# Reading an antibody's interface with a HicA toxin

## The starting interface

The starting design is an antibody Fv modelled against a type II toxin-antitoxin system HicA family toxin from Betaproteobacteria.

Target: MSRSSATFCMDKTINQLIMKMVRMGWTVKRGRHAKLYHPSGRAFVTFSMTPSDHRCLMNIQRDIKRLQARLDAALENMAGEL

Starting design: VH: DVKLVESGGGLVKLGGSLKLSCAASGFTFSSYIMSWVRQTPEKRLELVAVITQYGAATYYPDTVKGRFTISRDNAQNTLYLQMSSLKSEDTALYYCARYKGFFDESFAYWGQGTTLTVSS VL: DVVMTQTPLSLPVSLGDQASISCRSSQSLLDYDGSDLLHWYLQKPGQSPKLLIYKASNRFSGVPDRFSGSGSGTDFTLKISRVEAEDLGVYFCSQSNPFLATFGGGTKLEIK

Predicted complex (target, then binder):
């Protein structure tokens, strides 16, 4: 059995989202709070490994979308400066 | 206006190699996962490779794994497919494709395709 | 691999008819957020595939409202309420759950 199927979060649905993000090149760093890093390494969102509330899924999705949008805008500005 | 233009197709002998290119414009290339999808002479559509935004991960179906390598050059806005150990089953029209959006894995944008023909 | 099965393989119609195309998957396409990761494409003769419907029922930009998608889980339907000449071609369904997409075999919509 592959260890690549490791659990990042006790909530099954949130874990499925995190596993999807890892497959997309995001990385998880564990600590007091788990961090999900953007593939650029420049920023992260946090998530609970033991969430008490299913509403956390929507918050994590929102945070990921916001982070991606901010970094996309930053990359466009840097490309334009060349 | 998203634009994807494939090139590099041609006639190759069994066991040969060929590298395809896809020039991308009209969007921030480095922000998107990119894919190669092929259409066989029987008109079946098959995904053959996926690459993440910065190339940290690549994915292949078993039919091409170990023979095909997807790569990208984000500075040149170009997607590549290196194909080796070519088989007759690899004869197809190869499309470069982009997802609709970050959380939407539907293929909203396709190039015109470039043809690979594998002959004995 | 997730197997996508389309029926019929060929669908002859008269202009103005309603058309209905079925797509079935070998496993549920329901994603973690409750959406179905099932998509429909039209390939007109000599053209690249074009996205029509994403996530089972959402029309892509510029797609006329005579196209509608329905279904959930493993069984999906594409309907065209009044077929026009520009609708002729091959329709493909595709899944994106799991990550590596697979496609149905296609349904050719053609004039009787």
């Amino acid at each position: 059995m592959s260890r690549s199927s490791a659990t990042f979060c006790m909530d099954k649905t949130i874990n499925q989202l995190i596993m999807k993000m890892v497959r997309m090149g995001w990385t998880v760093k564990r600590g007091r709070h788990a961090k999900l890093y953007h593939p650029s390494g420049r920023a992260f969102v946090t998530f609970s490994m033991t969430p008490s509330d299913h509403r956390c899924l929507m918050n994590i999705q929102r945070d990921i979308k916001r982070l991606q949008a901010r970094l996309d805008a930053a990359l466009e500005n840097m490309a334009g400066e060349l | 206006d998203v634009k994807l233009v494939e090139s590099g197709g041609g006639l190759v002998k069994l066991g040969g190699s060929l590298k395809l290119s896809c020039a991308a414009s009209g969007f921030t290339f480095s922000s998107y996962i990119m894919s190669w999808v092929r259409q066989t002479p029987e008109k079946r559509l098959e995904l053959v490779a996926v690459i993440t935004q910065y190339g940290a991960a690549t994915y292949y179906p078993d039919t091409v794994k170990g023979r095909f390598t997807i790569s990208r050059d984000n500075a040149q806005n170009t997607l590549y497919l290196q194909m080796s150990s070519l088989k007759s089953e690899d004869t197809a029209l190869y499309y470069c494709a982009r997802y609709k959006g970050f959380f939407d894995e539907s293929f909203a944008y396709w190039g015109q395709g470039t043809t690979l023909t594998v002959s004995s | 691999d997730v197997v996508m099965t389309q029926t019929p393989l060929s669908l002859p119609v008269s202009l103005g008819d309603q058309a209905s195309i079925s797509c079935r998957s070998s496993q549920s396409l329901l994603d973690y957020d409750g959406s179905d990761l099932l998509h429909w494409y039209l390939q007109k003769p000599g053209q690249s595939p074009k996205l029509l419907i994403y996530k089972a029922s959402n029309r892509f930009s510029g797609v006329p409202d005579r196209f509608s998608g329905s279904g959930s889980g493993t069984d999906f339907t594409l309907k065209i309420s009044r077929v026009e000449a520009e609708d002729l071609g091959v329709y493909f369904c595709s899944q994106s759950n799991p990550f590596l997409a697979t496609f149905g075999g296609g349904t050719k919509l053609e004039i009787k």

Antibody residues are marked HC (heavy chain) or LC (light chain) and numbered sequentially along each chain; unmarked residues belong to the target. All structures and binding effects are model predictions, and experiments might show otherwise.

The antibody sits over the target helix bearing Leu17, Lys20, Met21, Arg23 and Met24. HC Phe102 and HC Phe103 lie against Met21 and Ile64, while HC Glu105 and LC Asp31 form salt bridges with Lys20. LC Tyr32 and HC Tyr54 flank this center.

Each design derives from the best one so far, called the parent.

## The aromatic contacts and their surroundings

What happens when HC Phe102→Tyr is combined with LC Tyr32→Thr?

The result is a large predicted loss. In the parent, HC Phe102 touches Met21, Met24, Trp26, Ile64 and Gln68, and LC Tyr32 spans Thr13, Leu17, Lys20, Leu57 and Gln61. The design cannot be placed reliably; either the added hydroxyl or the lost ring could be responsible.

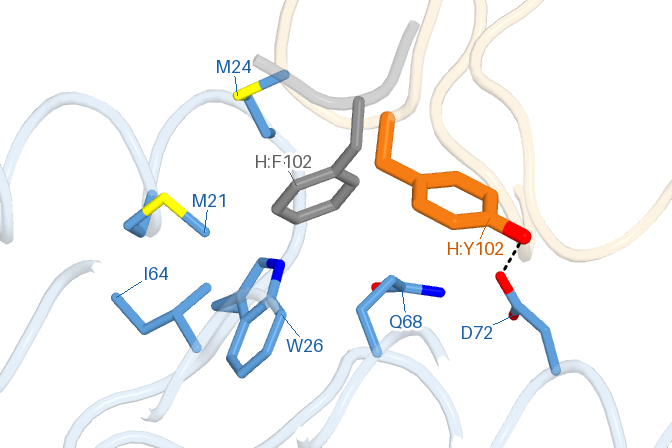
HC Phe102→Tyr with Met21, Met24, Trp26 and Ile64, showing the old side chain in gray, the new in orange and target residues in blue. The close-ups each come from a single predicted structure, whose polar contacts are dashed; the text follows the consensus of the predictions, so the two can differ.

How does HC Ser31→Lys fare in CDR-H1?

Predicted affinity decreases. The serine hydrogen-bonds to Asp72. Lysine might seem a natural partner for that acid, but no dependable pose emerges, perhaps because it is too long for the space.

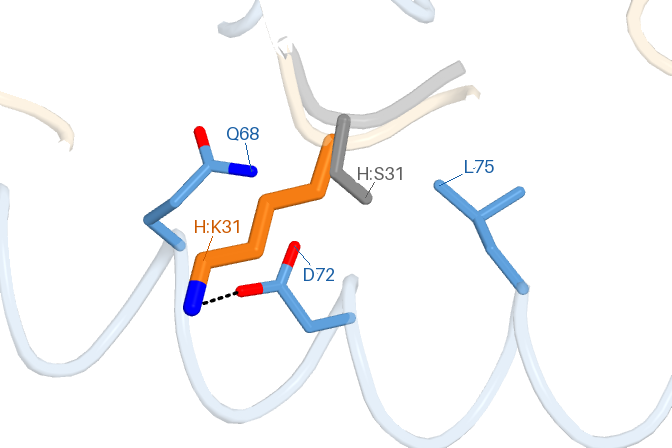
HC Ser31→Lys with Gln68, Asp72 and Leu75.

What follows from HC Phe102→Thr, HC Phe103→Trp and LC Tyr32→Trp together?

They are predicted to destabilize the complex. HC Thr102 trades nonpolar contacts for hydrogen bonds to Gln68 and Asp72, and HC Trp103 adds Gln68 to the old ring's partners. LC Trp32 reaches Lys65 but gives up Thr13, Lys20, Leu57 and the hydrogen bond to Gln61. The antibody also shifts, so blame is hard to assign.

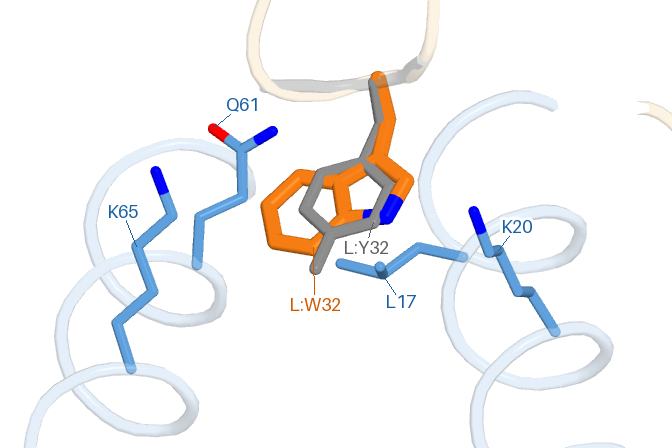
LC Tyr32→Trp with Leu17, Lys20, Gln61 and Lys65, the old binder laid onto the new pose.

Does LC Pro98→Val, in CDR-L3, make a difference?

It is computed to be unfavorable. Neither side chain touches the target consistently, yet HC Glu105 loses its salt bridge with Lys20. Replacing the rigid proline may alter neighboring loops in this parent.

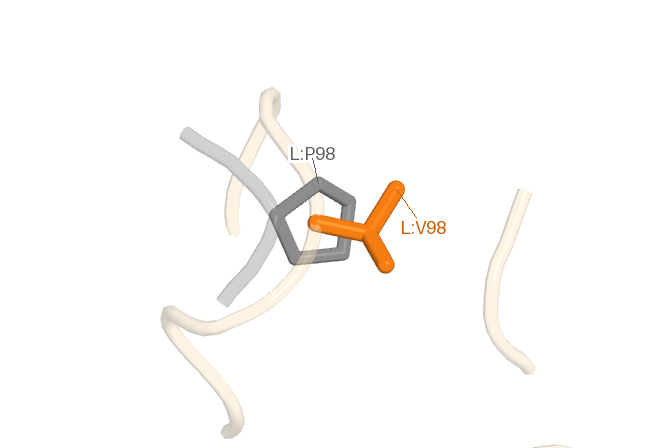
LC Pro98→Val, with no target residue close enough to be drawn.

What comes of pairing HC Tyr54→Trp with HC Phe102→Ser?

The pair is predicted to impair binding. HC Trp54 keeps Pro39 but loses Ser40, and HC Ser102 retains only Gln68. As the antibody shifts, HC Gln53 gains a hydrogen bond to the Met24 backbone, while those from HC Ser31 to Asp72 and HC Tyr59 to the Arg23 backbone disappear. Neither mutation's share is known.

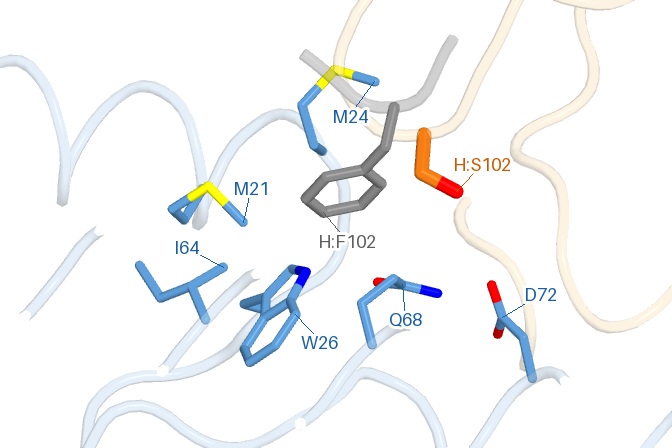
HC Phe102→Ser with Met21, Met24, Trp26, Ile64 and Gln68.

How do HC Tyr59→Asn, HC Phe103→Tyr and LC Asp33→His work together?

Predicted affinity decreases sharply, and the placement becomes uncertain. In the parent, HC Tyr59 rests against Arg23, HC Phe103 meets Met21, Ile64 and Lys65, and LC Asp33 grazes Gln61. Asparagine may be too short, or the new hydroxyl may sit poorly among nonpolar groups.

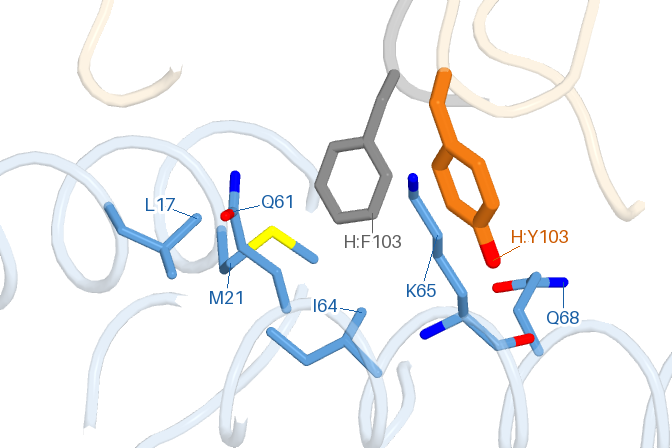
HC Phe103→Tyr with Met21, Ile64 and Lys65, the variant laid onto the earlier design's pose.

What is the effect of LC Tyr32→Leu alone?

It is predicted to destabilize the complex greatly, leaving no trustworthy pose. Leucine is hydrophobic, but lacks the broad ring that covers Leu17 and Lys20 and cannot hydrogen-bond to Gln61. Hydrophobicity alone appears insufficient here.

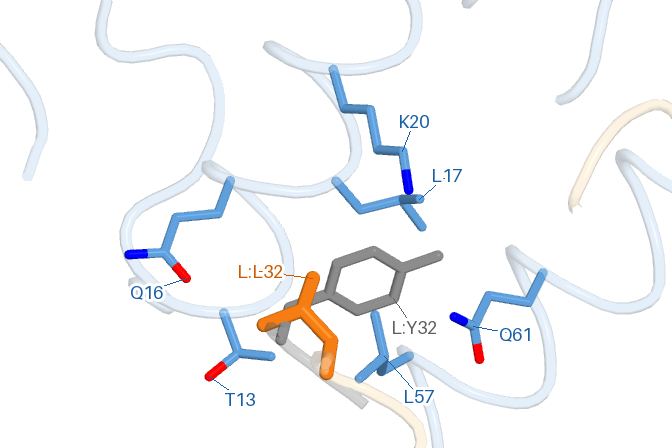
LC Tyr32→Leu with Thr13, Leu17, Lys20, Leu57 and Gln61.

## Around Lys20, Arg23 and Met24

What do HC Ser31→Gly, HC Ile33→Pro and HC Ala57→Gly do as a group?

A large predicted loss follows, with no clear binding position. The original residues respectively hydrogen-bond to Asp72, contact Met24 and brush Arg23. Glycine removes the bonding hydroxyl, and both glycine and proline could distort the loops.

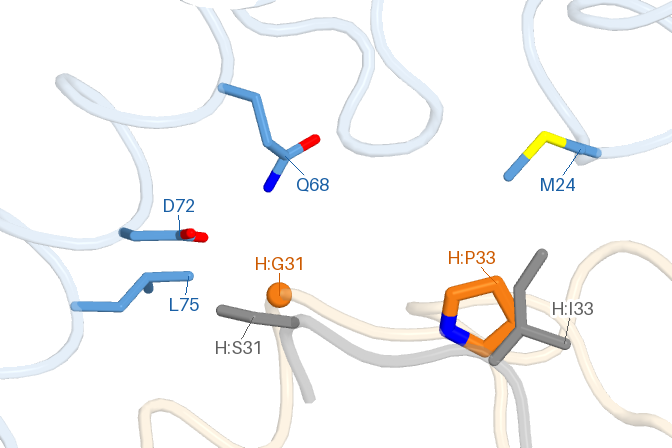
HC Ser31→Gly and HC Ile33→Pro with Met24, Gln68, Asp72 and Leu75.

How does the complex respond to LC Leu37→Phe?

The mutation is predicted to impair binding. The leucine only skims Lys20, and the new pose is uncertain, so contacts explain little. A bulkier side chain might crowd the nearby salt bridges.

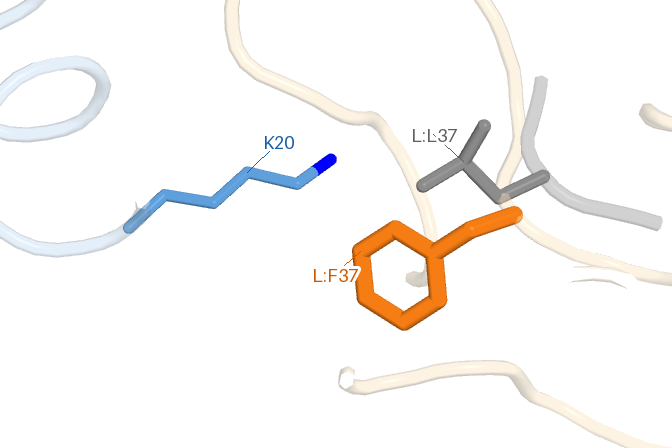
LC Leu37→Phe with Lys20.

What about HC Tyr59→Phe with LC Phe99→Arg?

This pair is computed to be strongly unfavorable and yields no reliable pose. HC Phe59 lacks the hydroxyl that could bond to the Arg23 backbone. LC Phe99 lightly touches Arg23 and Met24, so an arginine there may meet charge repulsion.

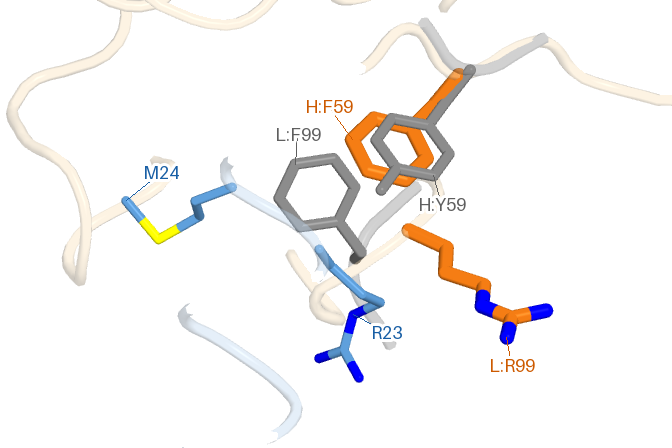
LC Phe99→Arg and HC Tyr59→Phe with Arg23 and Met24, the variant laid onto the earlier design's pose.

Where do HC Tyr59→Ser, HC Glu105→Asp and LC Leu37→Arg lead?

They bring a large predicted loss and an unresolved placement. Serine removes the ring beside Arg23, aspartate shortens an acid paired with Lys20, and arginine adds positive charge near that lysine. Any of these could contribute.

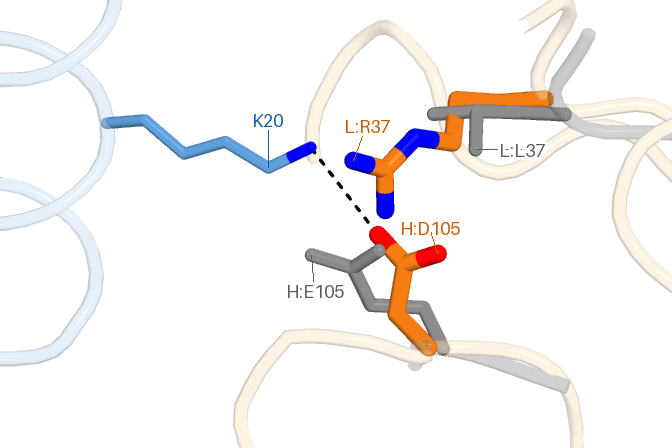
HC Glu105→Asp and LC Leu37→Arg with Lys20.

What results from HC Tyr54→Arg plus LC Asp31→Glu?

Predicted affinity decreases steeply, with no convincing pose. Arginine replaces the ring against Pro39 and Ser40, while glutamate lengthens a partner of Lys20. Preserving charge need not preserve a salt bridge's geometry, though neither mutation is tested alone.

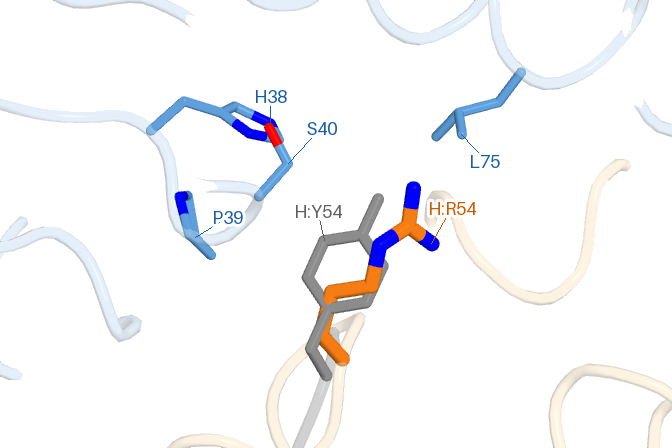
HC Tyr54→Arg with His38, Pro39, Ser40 and Leu75, the variant laid onto the earlier design's pose.

How does HC Tyr59→Ala combine with LC Tyr32→Lys?

Together they are predicted to impair binding severely, and the antibody's position is unclear. Alanine strips away the side chain that meets Arg23, and lysine substitutes a positive charge for the ring beside Leu17 and Lys20. Lost contact and repulsion are both plausible causes.

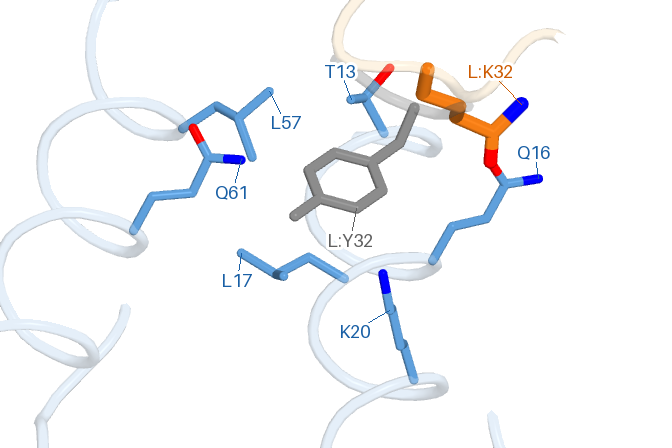
LC Tyr32→Lys with Leu17, Lys20, Leu57 and Gln61.

## The heavy-chain loops and CDR-L3

What happens with HC Tyr54→Phe, HC Phe102→Leu and LC Phe99→Ile?

The combination gives a predicted gain and becomes the parent. HC Phe54 keeps Pro39 and Ser40, suggesting that the hydroxyl is dispensable. HC Leu102 retains only Gln68, LC Ile99 grazes Arg23, and LC Tyr32 picks up Gln16. These contacts do not readily explain the gain or single out a mutation.

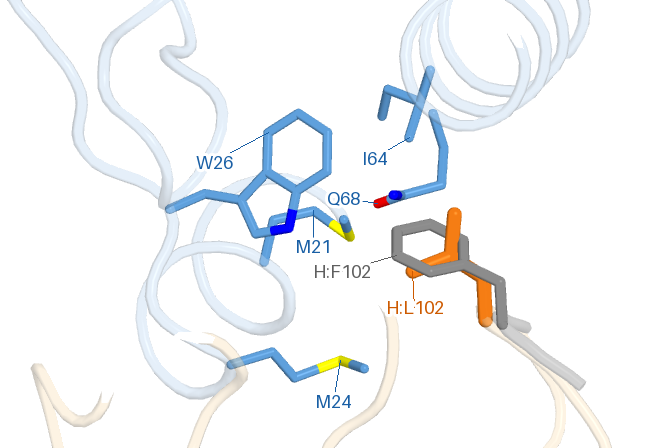
HC Phe102→Leu with Met21, Met24, Trp26, Ile64 and Gln68.

How do HC Ile33→Val and LC Pro98→Val affect this parent?

They are predicted to stabilize the complex, and both carry forward. HC Val33 still meets Met24, LC Val98 brushes Arg23, and LC Ile99 settles against it. HC Glu105 switches its salt bridge from Lys20 to Arg23, and HC Phe103 gains Gln61. LC Pro98→Val alone was a predicted loss earlier, so its effect may depend on context, or HC Val33 may outweigh it.

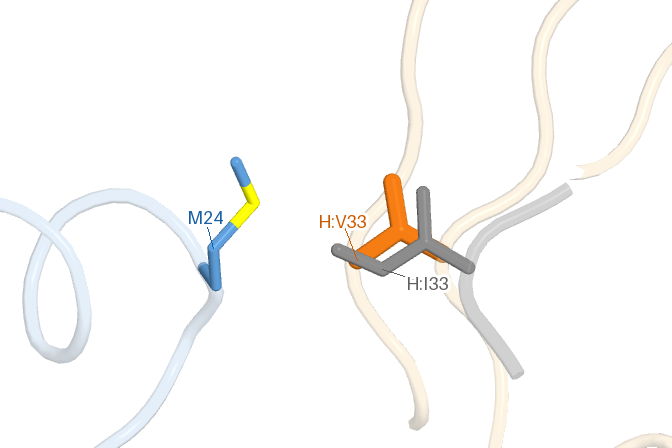
HC Ile33→Val with Met24.

What does HC Ser31→Lys do in this background?

It is computed to be highly unfavorable, again without a dependable pose. The parent's serine now hydrogen-bonds to both Gln68 and Asp72, a close fit that lysine probably cannot reproduce.

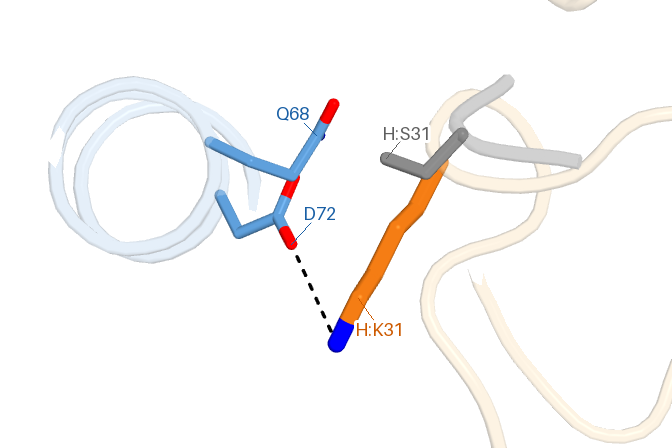
HC Ser31→Lys with Gln68 and Asp72.

What is the outcome of HC Leu102→Thr?

Predicted affinity increases, and the mutation is kept. Leucine contacts Ile64 and Gln68 in this parent, whereas threonine just skims Met24. The antibody shifts, forming hydrogen bonds from HC Gln53, HC Tyr99 and the HC Phe103 backbone to Met24, Arg23 and Lys20, respectively. HC Ser31 loses Asp72, and HC Tyr59 loses its bond to Arg23.

The smaller residue may permit this new seating. Threonine and serine here accompanied predicted losses earlier, but with other mutations and a different parent.

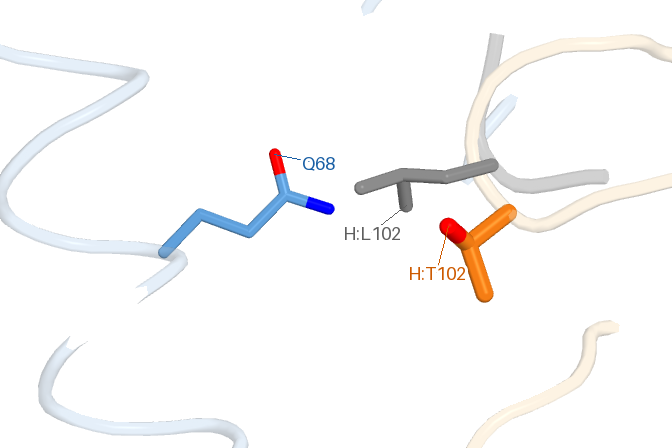
HC Leu102→Thr with Gln68, the old binder laid onto the new pose.

## What the target asks of a binder

The best design carries HC Ile33→Val, HC Tyr54→Phe, HC Phe102→Thr, LC Pro98→Val and LC Phe99→Ile. It shows a large predicted gain over the start, with moderate confidence in its interface.

Final design: VH: DVKLVESGGGLVKLGGSLKLSCAASGFTFSSYVMSWVRQTPEKRLELVAVITQFGAATYYPDTVKGRFTISRDNAQNTLYLQMSSLKSEDTALYYCARYKGTFDESFAYWGQGTTLTVSS VL: DVVMTQTPLSLPVSLGDQASISCRSSQSLLDYDGSDLLHWYLQKPGQSPKLLIYKASNRFSGVPDRFSGSGSGTDFTLKISRVEAEDLGVYFCSQSNVILATFGGGTKLEIK

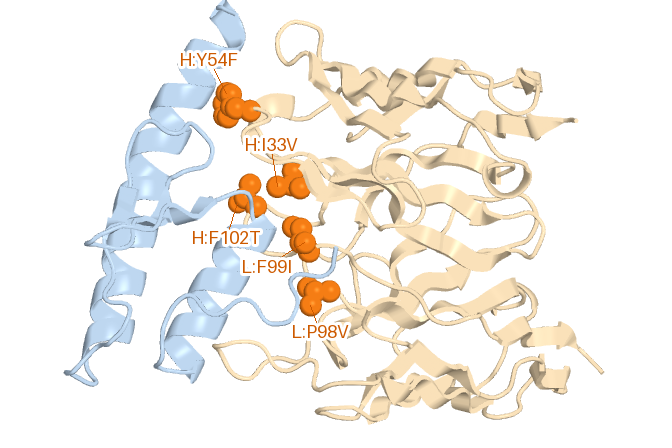
The whole final complex, with the target pale blue, the binder pale orange and side chains that differ from the start as orange spheres.

The predictions favor acids at HC Glu105 and LC Asp31, each pairing with Lys20 and Arg23. They favor rings at LC Tyr32, against Gln16, Leu17 and Lys20; at HC Phe103, against Lys20 and Met21; and at HC Phe54, against Pro39, Ser40 and Leu75.

Branched nonpolar side chains suit HC Val33 by Met24 and LC Ile99 by Arg23, while HC position 102 favors a small threonine in this setting. The exposed backbone of Arg23 and Met24 takes hydrogen bonds from HC Tyr99 and HC Gln53, with LC Ser96 and LC Asn97 also bonding to Arg23.

The predictions discourage replacing LC Tyr32, placing lysine at HC position 31 or enlarging LC Leu37. On evidence from combined mutations only, they also discourage replacing HC Tyr59 or adding positive charge near Lys20 and Arg23, where LC Lys55 already lies close to a like charge.